# Notebook: a nanobody against a ribbon-helix-helix domain protein

## The target and its site

The target was a ribbon-helix-helix domain-containing protein; the sequence used may be only one domain of it. Ribbon-helix-helix folds are best known from small DNA-binding regulators, many of them bacterial.

Target sequence: MCKLFIKADPALWESHTRSLRIDGMVTSVRLENFFWTTLDEIARRDSMNSVQLIAKLYNESIDAGHDLGNFTSFLRVCCGRYLALQLSGDIPARADIPIAALDADSILDAEKVNYH

The binder was a nanobody, a single antibody domain that reaches its target mainly through three loops, CDR1 to CDR3. Residues are numbered sequentially along each chain.

Starting design: DVQLVESGGGLVQPGGSLRLSCAASGRTLSTAVTGWFRQAPGKAREFVVAILPENISVDAVSLEGRFTISRDNAKNTVYLQINSLRPEDTAVYYCASSRGNLPDNLEDASEYDYWGQGTLVTVSS

The two are predicted to dock like this:
Amino acid sequence: MCKLFIKADPALWESHTRSLRIDGMVTSVRLENFFWTTLDEIARRDSMNSVQLIAKLYNESIDAGHDLGNFTSFLRVCCGRYLALQLSGDIPARADIPIAALDADSILDAEKVNYH
Amino acid sequence: DVQLVESGGGLVQPGGSLRLSCAASGRTLSTAVTGWFRQAPGKAREFVVAILPENISVDAVSLEGRFTISRDNAKNTVYLQINSLRPEDTAVYYCASSRGNLPDNLEDASEYDYWGQGTLVTVSS
């Protein structure tokens, strides 16, 4: 039994739901606190809160033709990719550098190489 | 000076509907987070719903979507539409607005700097 995982604070995986209305569309987002905290961190880099970030991603997912039935899973993946890209150094660890200021095309190209 | 004035409270029957208004002066609500809170006698103040500048709103899940917020920017006024009223909705309803940047927790009353005096809603048969 690994203490690192078993003795972690149970609040990390306690789920919370937010009920959002985005441009007239109603959606509910249920995430574990770990992911809410990660979304808050991502949002603060770009001077917004997690609700604004979620709404922005929701609208961008519509514009990109994504299946919104998996939107909560999409959000979890965004959190995981953010942390993985920080670990790889493609996203700077410095919180004062906005996500919007990054060269998205270069990061996406590097990520494709690593997954092939 | 920032002033928030709630109106529209009153006595209603269960199953009825009510629309509350929050008129603001000294602060433009279209660029702020505005929320509605309520406090029943002997209870803690409870989050109801909030609206952000981008026409995004968040409501308390426990209220089952019966509470809808809207904003009229021309009148600098925020509204709370309450549907399917129940006796447990009896409370003083408060309008609140944030001063600074966007609060991380919209449901936390401590994130709001300006408060109205409240309007009483009573639900009885």

The site combined a target strand, running from about H16 to I22, with helical residues including D40, R44, V51, Q52 and A55, and the loop at S47 to N49. In the starting design, CDR2 paired with the strand through backbone hydrogen bonds from S57 to target R21 and from D59 to target S19. Its L52, E54, I56 and V58 faced the helix. In CDR3, D104 formed a salt bridge with target R44, while L102 and L106 lay against Q52 and V51.

All structures and all shifts in binding reported here were computed; no experiment has checked them.

## L102F + D104K

This variant changed two CDR3 residues, and the pair was predicted to impair binding severely. L102 had rested on target Q52, and D104 had bridged to target R44. The variant could not be placed reliably, so its new contacts are unknown. Lysine at 104 would set positive charge against R44, a likely source of trouble, but the two substitutions were not separated. The starting design remained the working design.

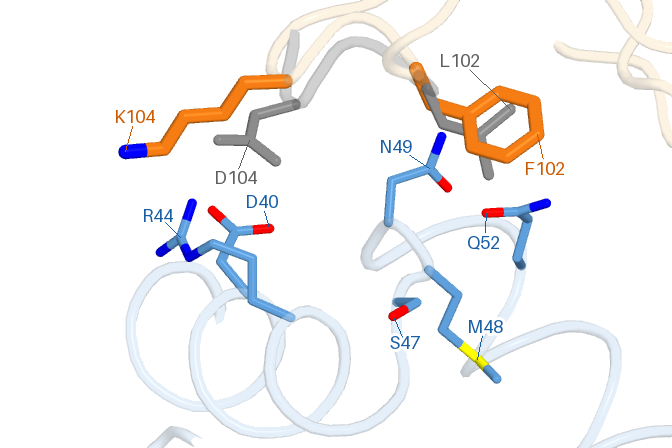
L102F and D104K, with the old side chains gray, the new ones orange, and target residues D40, R44, S47, M48, N49 and Q52 blue. Throughout, dashed lines are the polar contacts of just the one model drawn; the text follows the consensus of the predictions, so the two can differ.

## S57F

A single CDR2 substitution, S57F was predicted to impair binding by a wide margin. S57 had paired backbone to backbone with target R21, and the model gave no dependable placement once phenylalanine replaced it. A large aromatic side chain may be hard to fit where small serine sat against the strand. The working design kept S57.

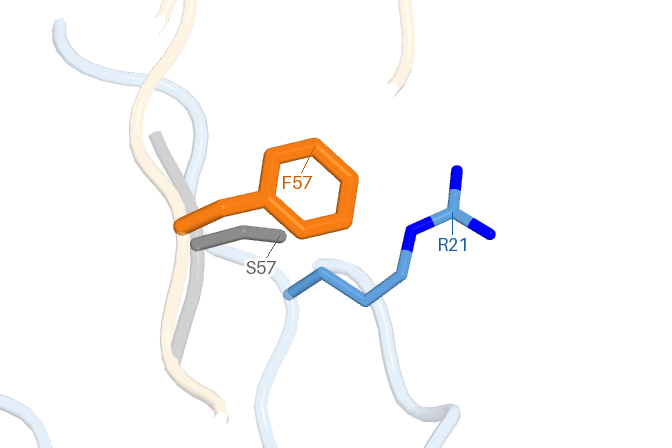
S57F beside target residue R21.

## E54S + V58Y

Here two CDR2 residues changed together, and binding was again predicted to be strongly impaired. E54 had hydrogen-bonded to target Q52, and V58 had lain against target V51. No trustworthy arrangement of the new residues emerged. Tyrosine brings a polar hydroxyl to a position where valine made a nonpolar contact, which may have hurt, though the loss of E54 could equally matter. The variant was set aside.

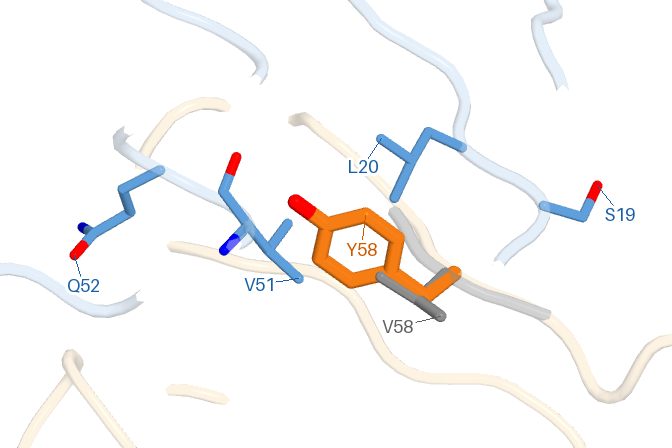
V58Y laid onto the earlier design's pose, near target residues S19, L20, V51 and Q52.

## L52Y + V58T

This pair, also in CDR2, was predicted to impair binding greatly. L52 had covered target V51 and Q52, and V58 had touched V51 as well. Both replacements add a hydroxyl to a largely nonpolar contact, a plausible cost, but their new positions could not be modelled with confidence and their effects cannot be divided. L52 and V58 stayed in the working design.

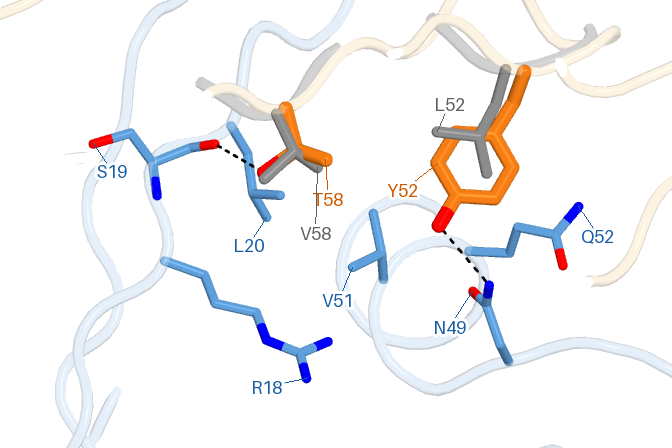
L52Y and V58T near target residues R18, S19, L20, N49, V51 and Q52.

## E54S + L102W

Joining a CDR2 change to a CDR3 change, this variant was predicted to impair binding, and the drop was large. Both original residues had met target Q52: E54 through a hydrogen bond and L102 through nonpolar contact. Serine is shorter and uncharged, while tryptophan is much bulkier than leucine; either could disturb that shared contact. The variant's own interface was too uncertain to tell which did, and the working design was unchanged.

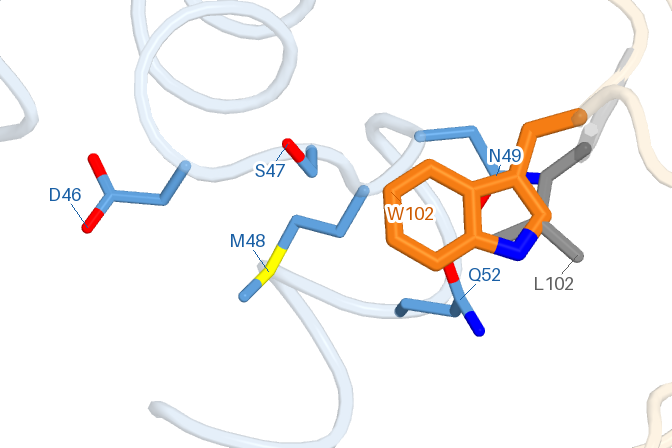
L102W laid onto the earlier design's pose, near target residues D46, S47, M48, N49 and Q52.

## L102Y

Tested alone, L102Y was predicted to impair binding heavily. It removed the leucine that had sat against target Q52, and no reliable pose showed where the tyrosine went. The larger aromatic ring may not fit this part of the interface, an inference that also suits the L102F and L102W variants. L102 was retained.

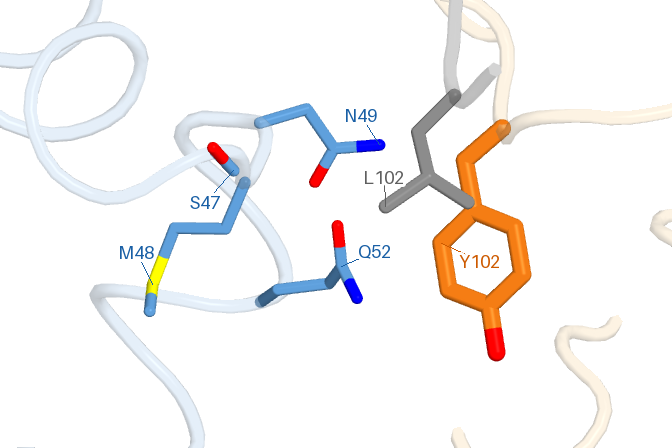
L102Y near target residues S47, M48, N49 and Q52.

## D104E + L106V

These two conservative CDR3 substitutions were together predicted to improve binding. E104 kept the salt bridge with target R44, although it also came near the like-charged D40. V106 gave up the contact with target V51 and only grazed N49. Elsewhere, the binder's V61 and N105 both gained contact with target R18, N105 by a hydrogen bond. Those gains may explain the result, but neither substitution can claim it alone. This variant became the working design.

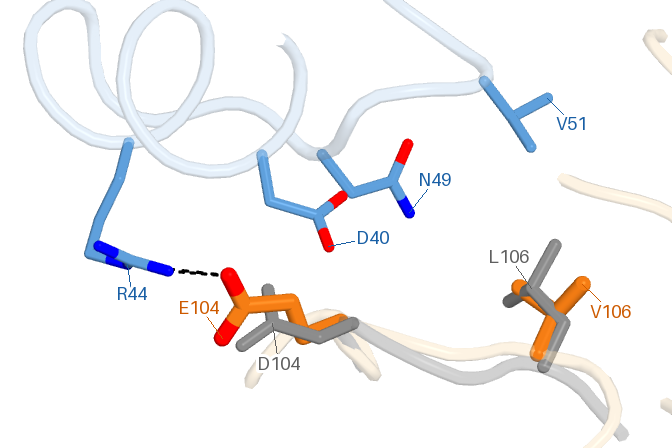
D104E and L106V near target residues D40, R44, N49 and V51.

## L52Y + E54F + L102S

This triple variant, built on the new working design, was predicted to impair binding severely. It replaced all three binder residues that had contacted target Q52, and the model could not settle on a pose. Phenylalanine cannot replace the side-chain hydrogen bond of E54, one likely loss among several that remain entangled. The working design did not change.

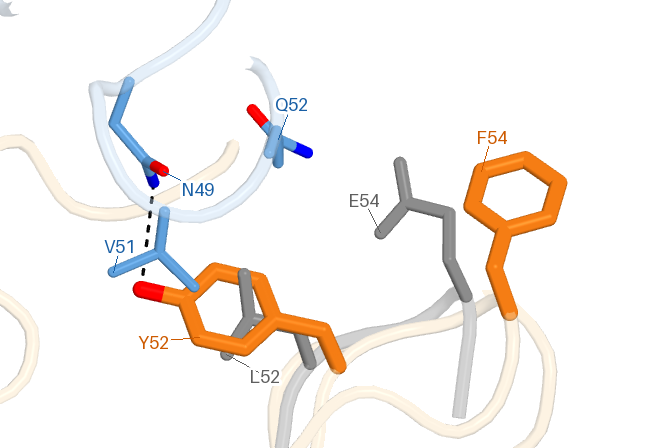
L52Y, E54F and L102S, with target residues N49, V51 and Q52.

## D59E + L102P

One substitution in CDR2 and one in CDR3 were together predicted to improve binding. E59 preserved the backbone pairing with target S19 and added a salt bridge with target R21. P102 lost the contact with Q52 and made only slight contact with N49, while the binder's E107 lost its salt bridge with target R18. The new charge pair at R21 may have outweighed these losses, but the contribution of proline was not isolated. Both substitutions entered the working design.

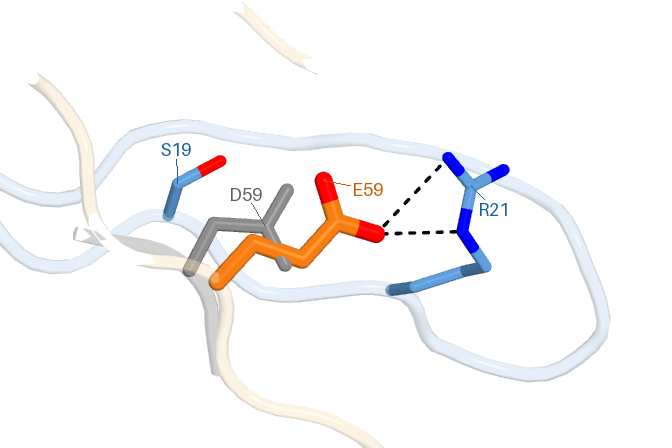
D59E near target residues S19 and R21.

## L52M

On its own, L52M was predicted to improve binding. Methionine covered the same two target residues, V51 and Q52, as leucine had. The listed contacts therefore do not explain the gain; methionine's flexible, nonpolar side chain may simply suit the surface better. M52 joined the working design.

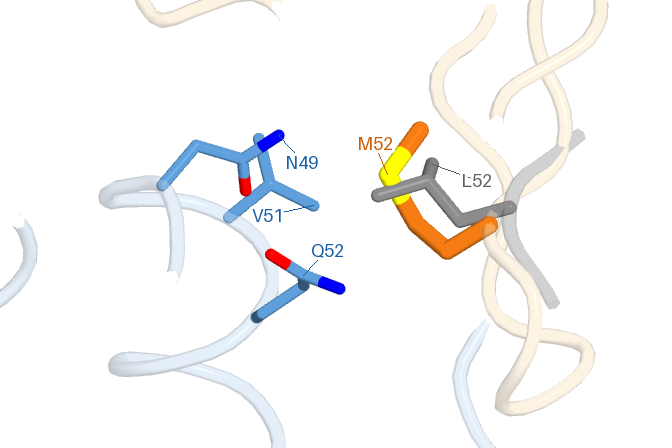
L52M near target residues N49, V51 and Q52.

## M52L + E104F

This variant restored leucine at 52 and replaced the CDR3 glutamate, and it was predicted to impair binding by a large amount. L52 again lay against target V51 and Q52. F104 still touched target D40 and R44 but could not keep the salt bridge with R44, a probable cost. Since L52M had been favorable alone, its reversal may also have contributed. Neither substitution was kept.

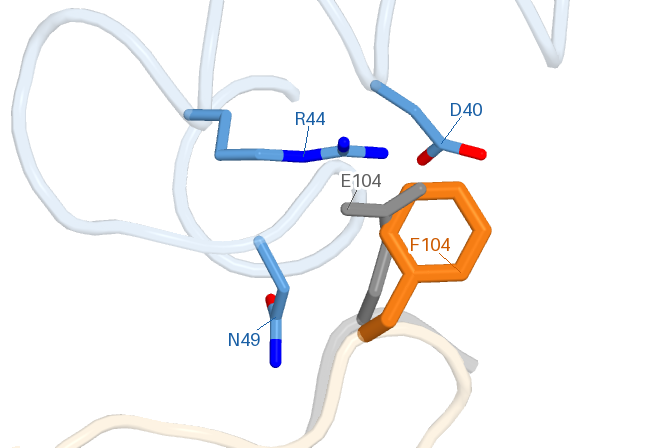
E104F near target residues D40, R44 and N49.

## I56W

This single CDR2 substitution was predicted to leave binding about the same. I56 had touched only target A55, whereas W56 spread over I22, Q52, A55 and K56 and hydrogen-bonded to D23. The wider contact brought no predicted benefit here, and the contacts do not show why. The working design kept I56.

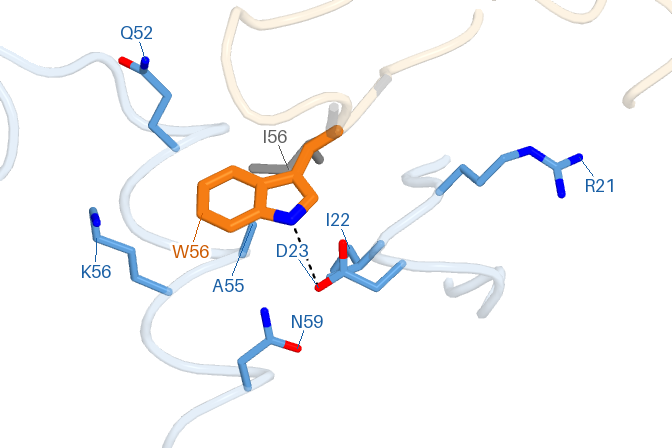
I56W near target residues R21, I22, D23, Q52, A55, K56 and N59.

## E104D

Returning CDR3 position 104 to aspartate made essentially no difference to predicted binding. D104 held the salt bridge with target R44 and no longer sat close to the like-charged D40. Keeping the negative charge probably mattered more than the side chain's length. E104 stayed in place.

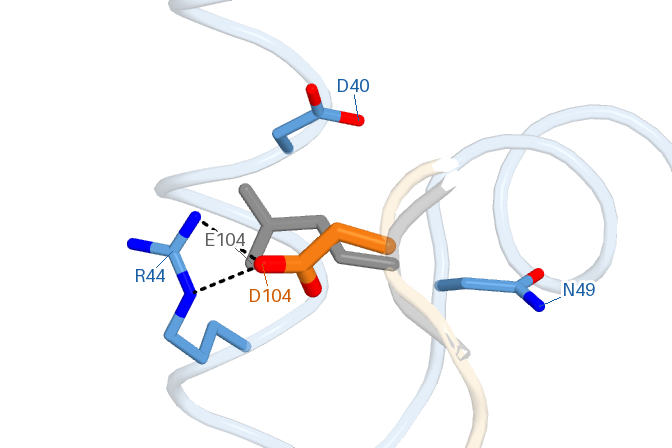
E104D near target residues D40, R44 and N49.

## E54D + N105I

This pair, split between CDR2 and CDR3, was predicted to impair binding, though less drastically than the heaviest losses above. D54 made only marginal contact with target Q52, without the hydrogen bond E54 had formed. I105 likewise lost the hydrogen bond N105 had made to target R18. I56 gained contact with I22 and E107 regained its salt bridge with R18, but M52 lost V51. The lost polar contacts may have dominated; which mattered more is unresolved. The working design was unchanged.

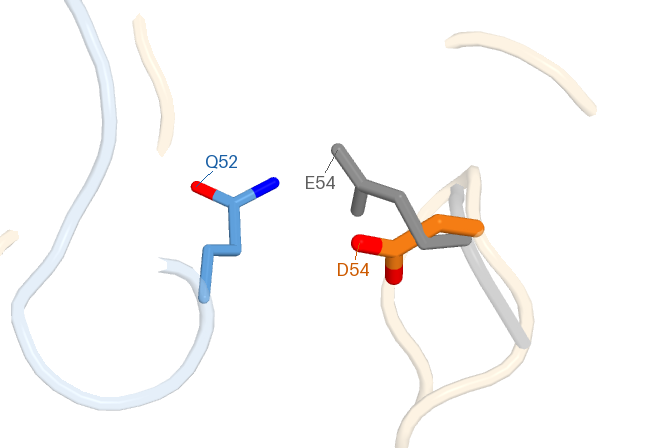
E54D near target residue Q52.

## V33I + I56W + P103G

Spanning all three CDRs, this variant was predicted to improve binding. I33 barely reached target N49, where V33 had made no steady contact. W56 made the same broad set of contacts as before, including the hydrogen bond to D23. G103 exchanged a backbone hydrogen bond to N49 for backbone pairing with M48. P102 shifted onto R44 and S47, V58 gained R18, and E59 lost its salt bridge with R21. Because I56W alone had changed little, the gain may depend on V33I, P103G or the combination. All three substitutions were adopted.

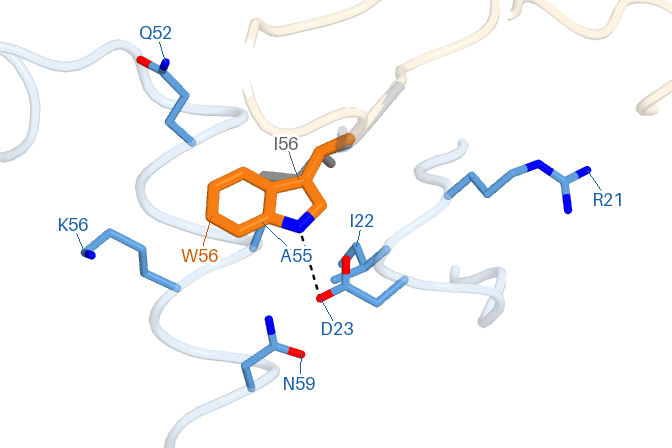
I56W near target residues R21, I22, D23, Q52, A55, K56 and N59.

## The final design

The last variant was the best of the series, and its binding was predicted to be far better than that of the starting design.

Final design: DVQLVESGGGLVQPGGSLRLSCAASGRTLSTAITGWFRQAPGKAREFVVAIMPENWSVEAVSLEGRFTISRDNAKNTVYLQINSLRPEDTAVYYCASSRGNPGENVEDASEYDYWGQGTLVTVSS

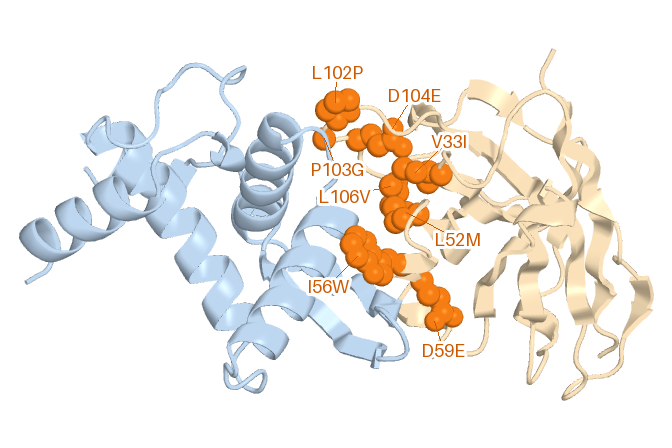
The whole final complex, with the target pale blue, the binder pale orange, and side chains that differ from the start shown as orange spheres.

## What this target wants from a binder

The predictions favor a CDR2 that pairs with the target strand through its backbone, at S57 with R21 and at residue 59 with S19. Position 57 favored small serine over phenylalanine. Glutamate at 59 kept the pairing, but its salt bridge with R21 was absent from the final design, so that bridge seems dispensable.

Against target V51 and Q52, position 52 favored a flexible nonpolar side chain, with methionine ahead of leucine; both variants with tyrosine there fared badly, alongside other changes. Valine at 58 is the cautious choice, since tyrosine and threonine failed only in combinations. Glutamate at 54 also looks worth keeping for its hydrogen bond to Q52, though its replacements were never tested alone. Position 56 tolerated either isoleucine or tryptophan.

In CDR3, position 104 favored negative charge facing target R44: aspartate and glutamate were nearly equivalent, while variants carrying lysine or phenylalanine did poorly. Position 102 is best kept free of large aromatics; tyrosine failed alone, and proline appeared in a favorable pair. Glycine at 103 was favorable only as part of a triple. N105 and E107 both engage target R18 in the final model, which supports keeping them, although E107 was never varied and N105 was changed only alongside E54.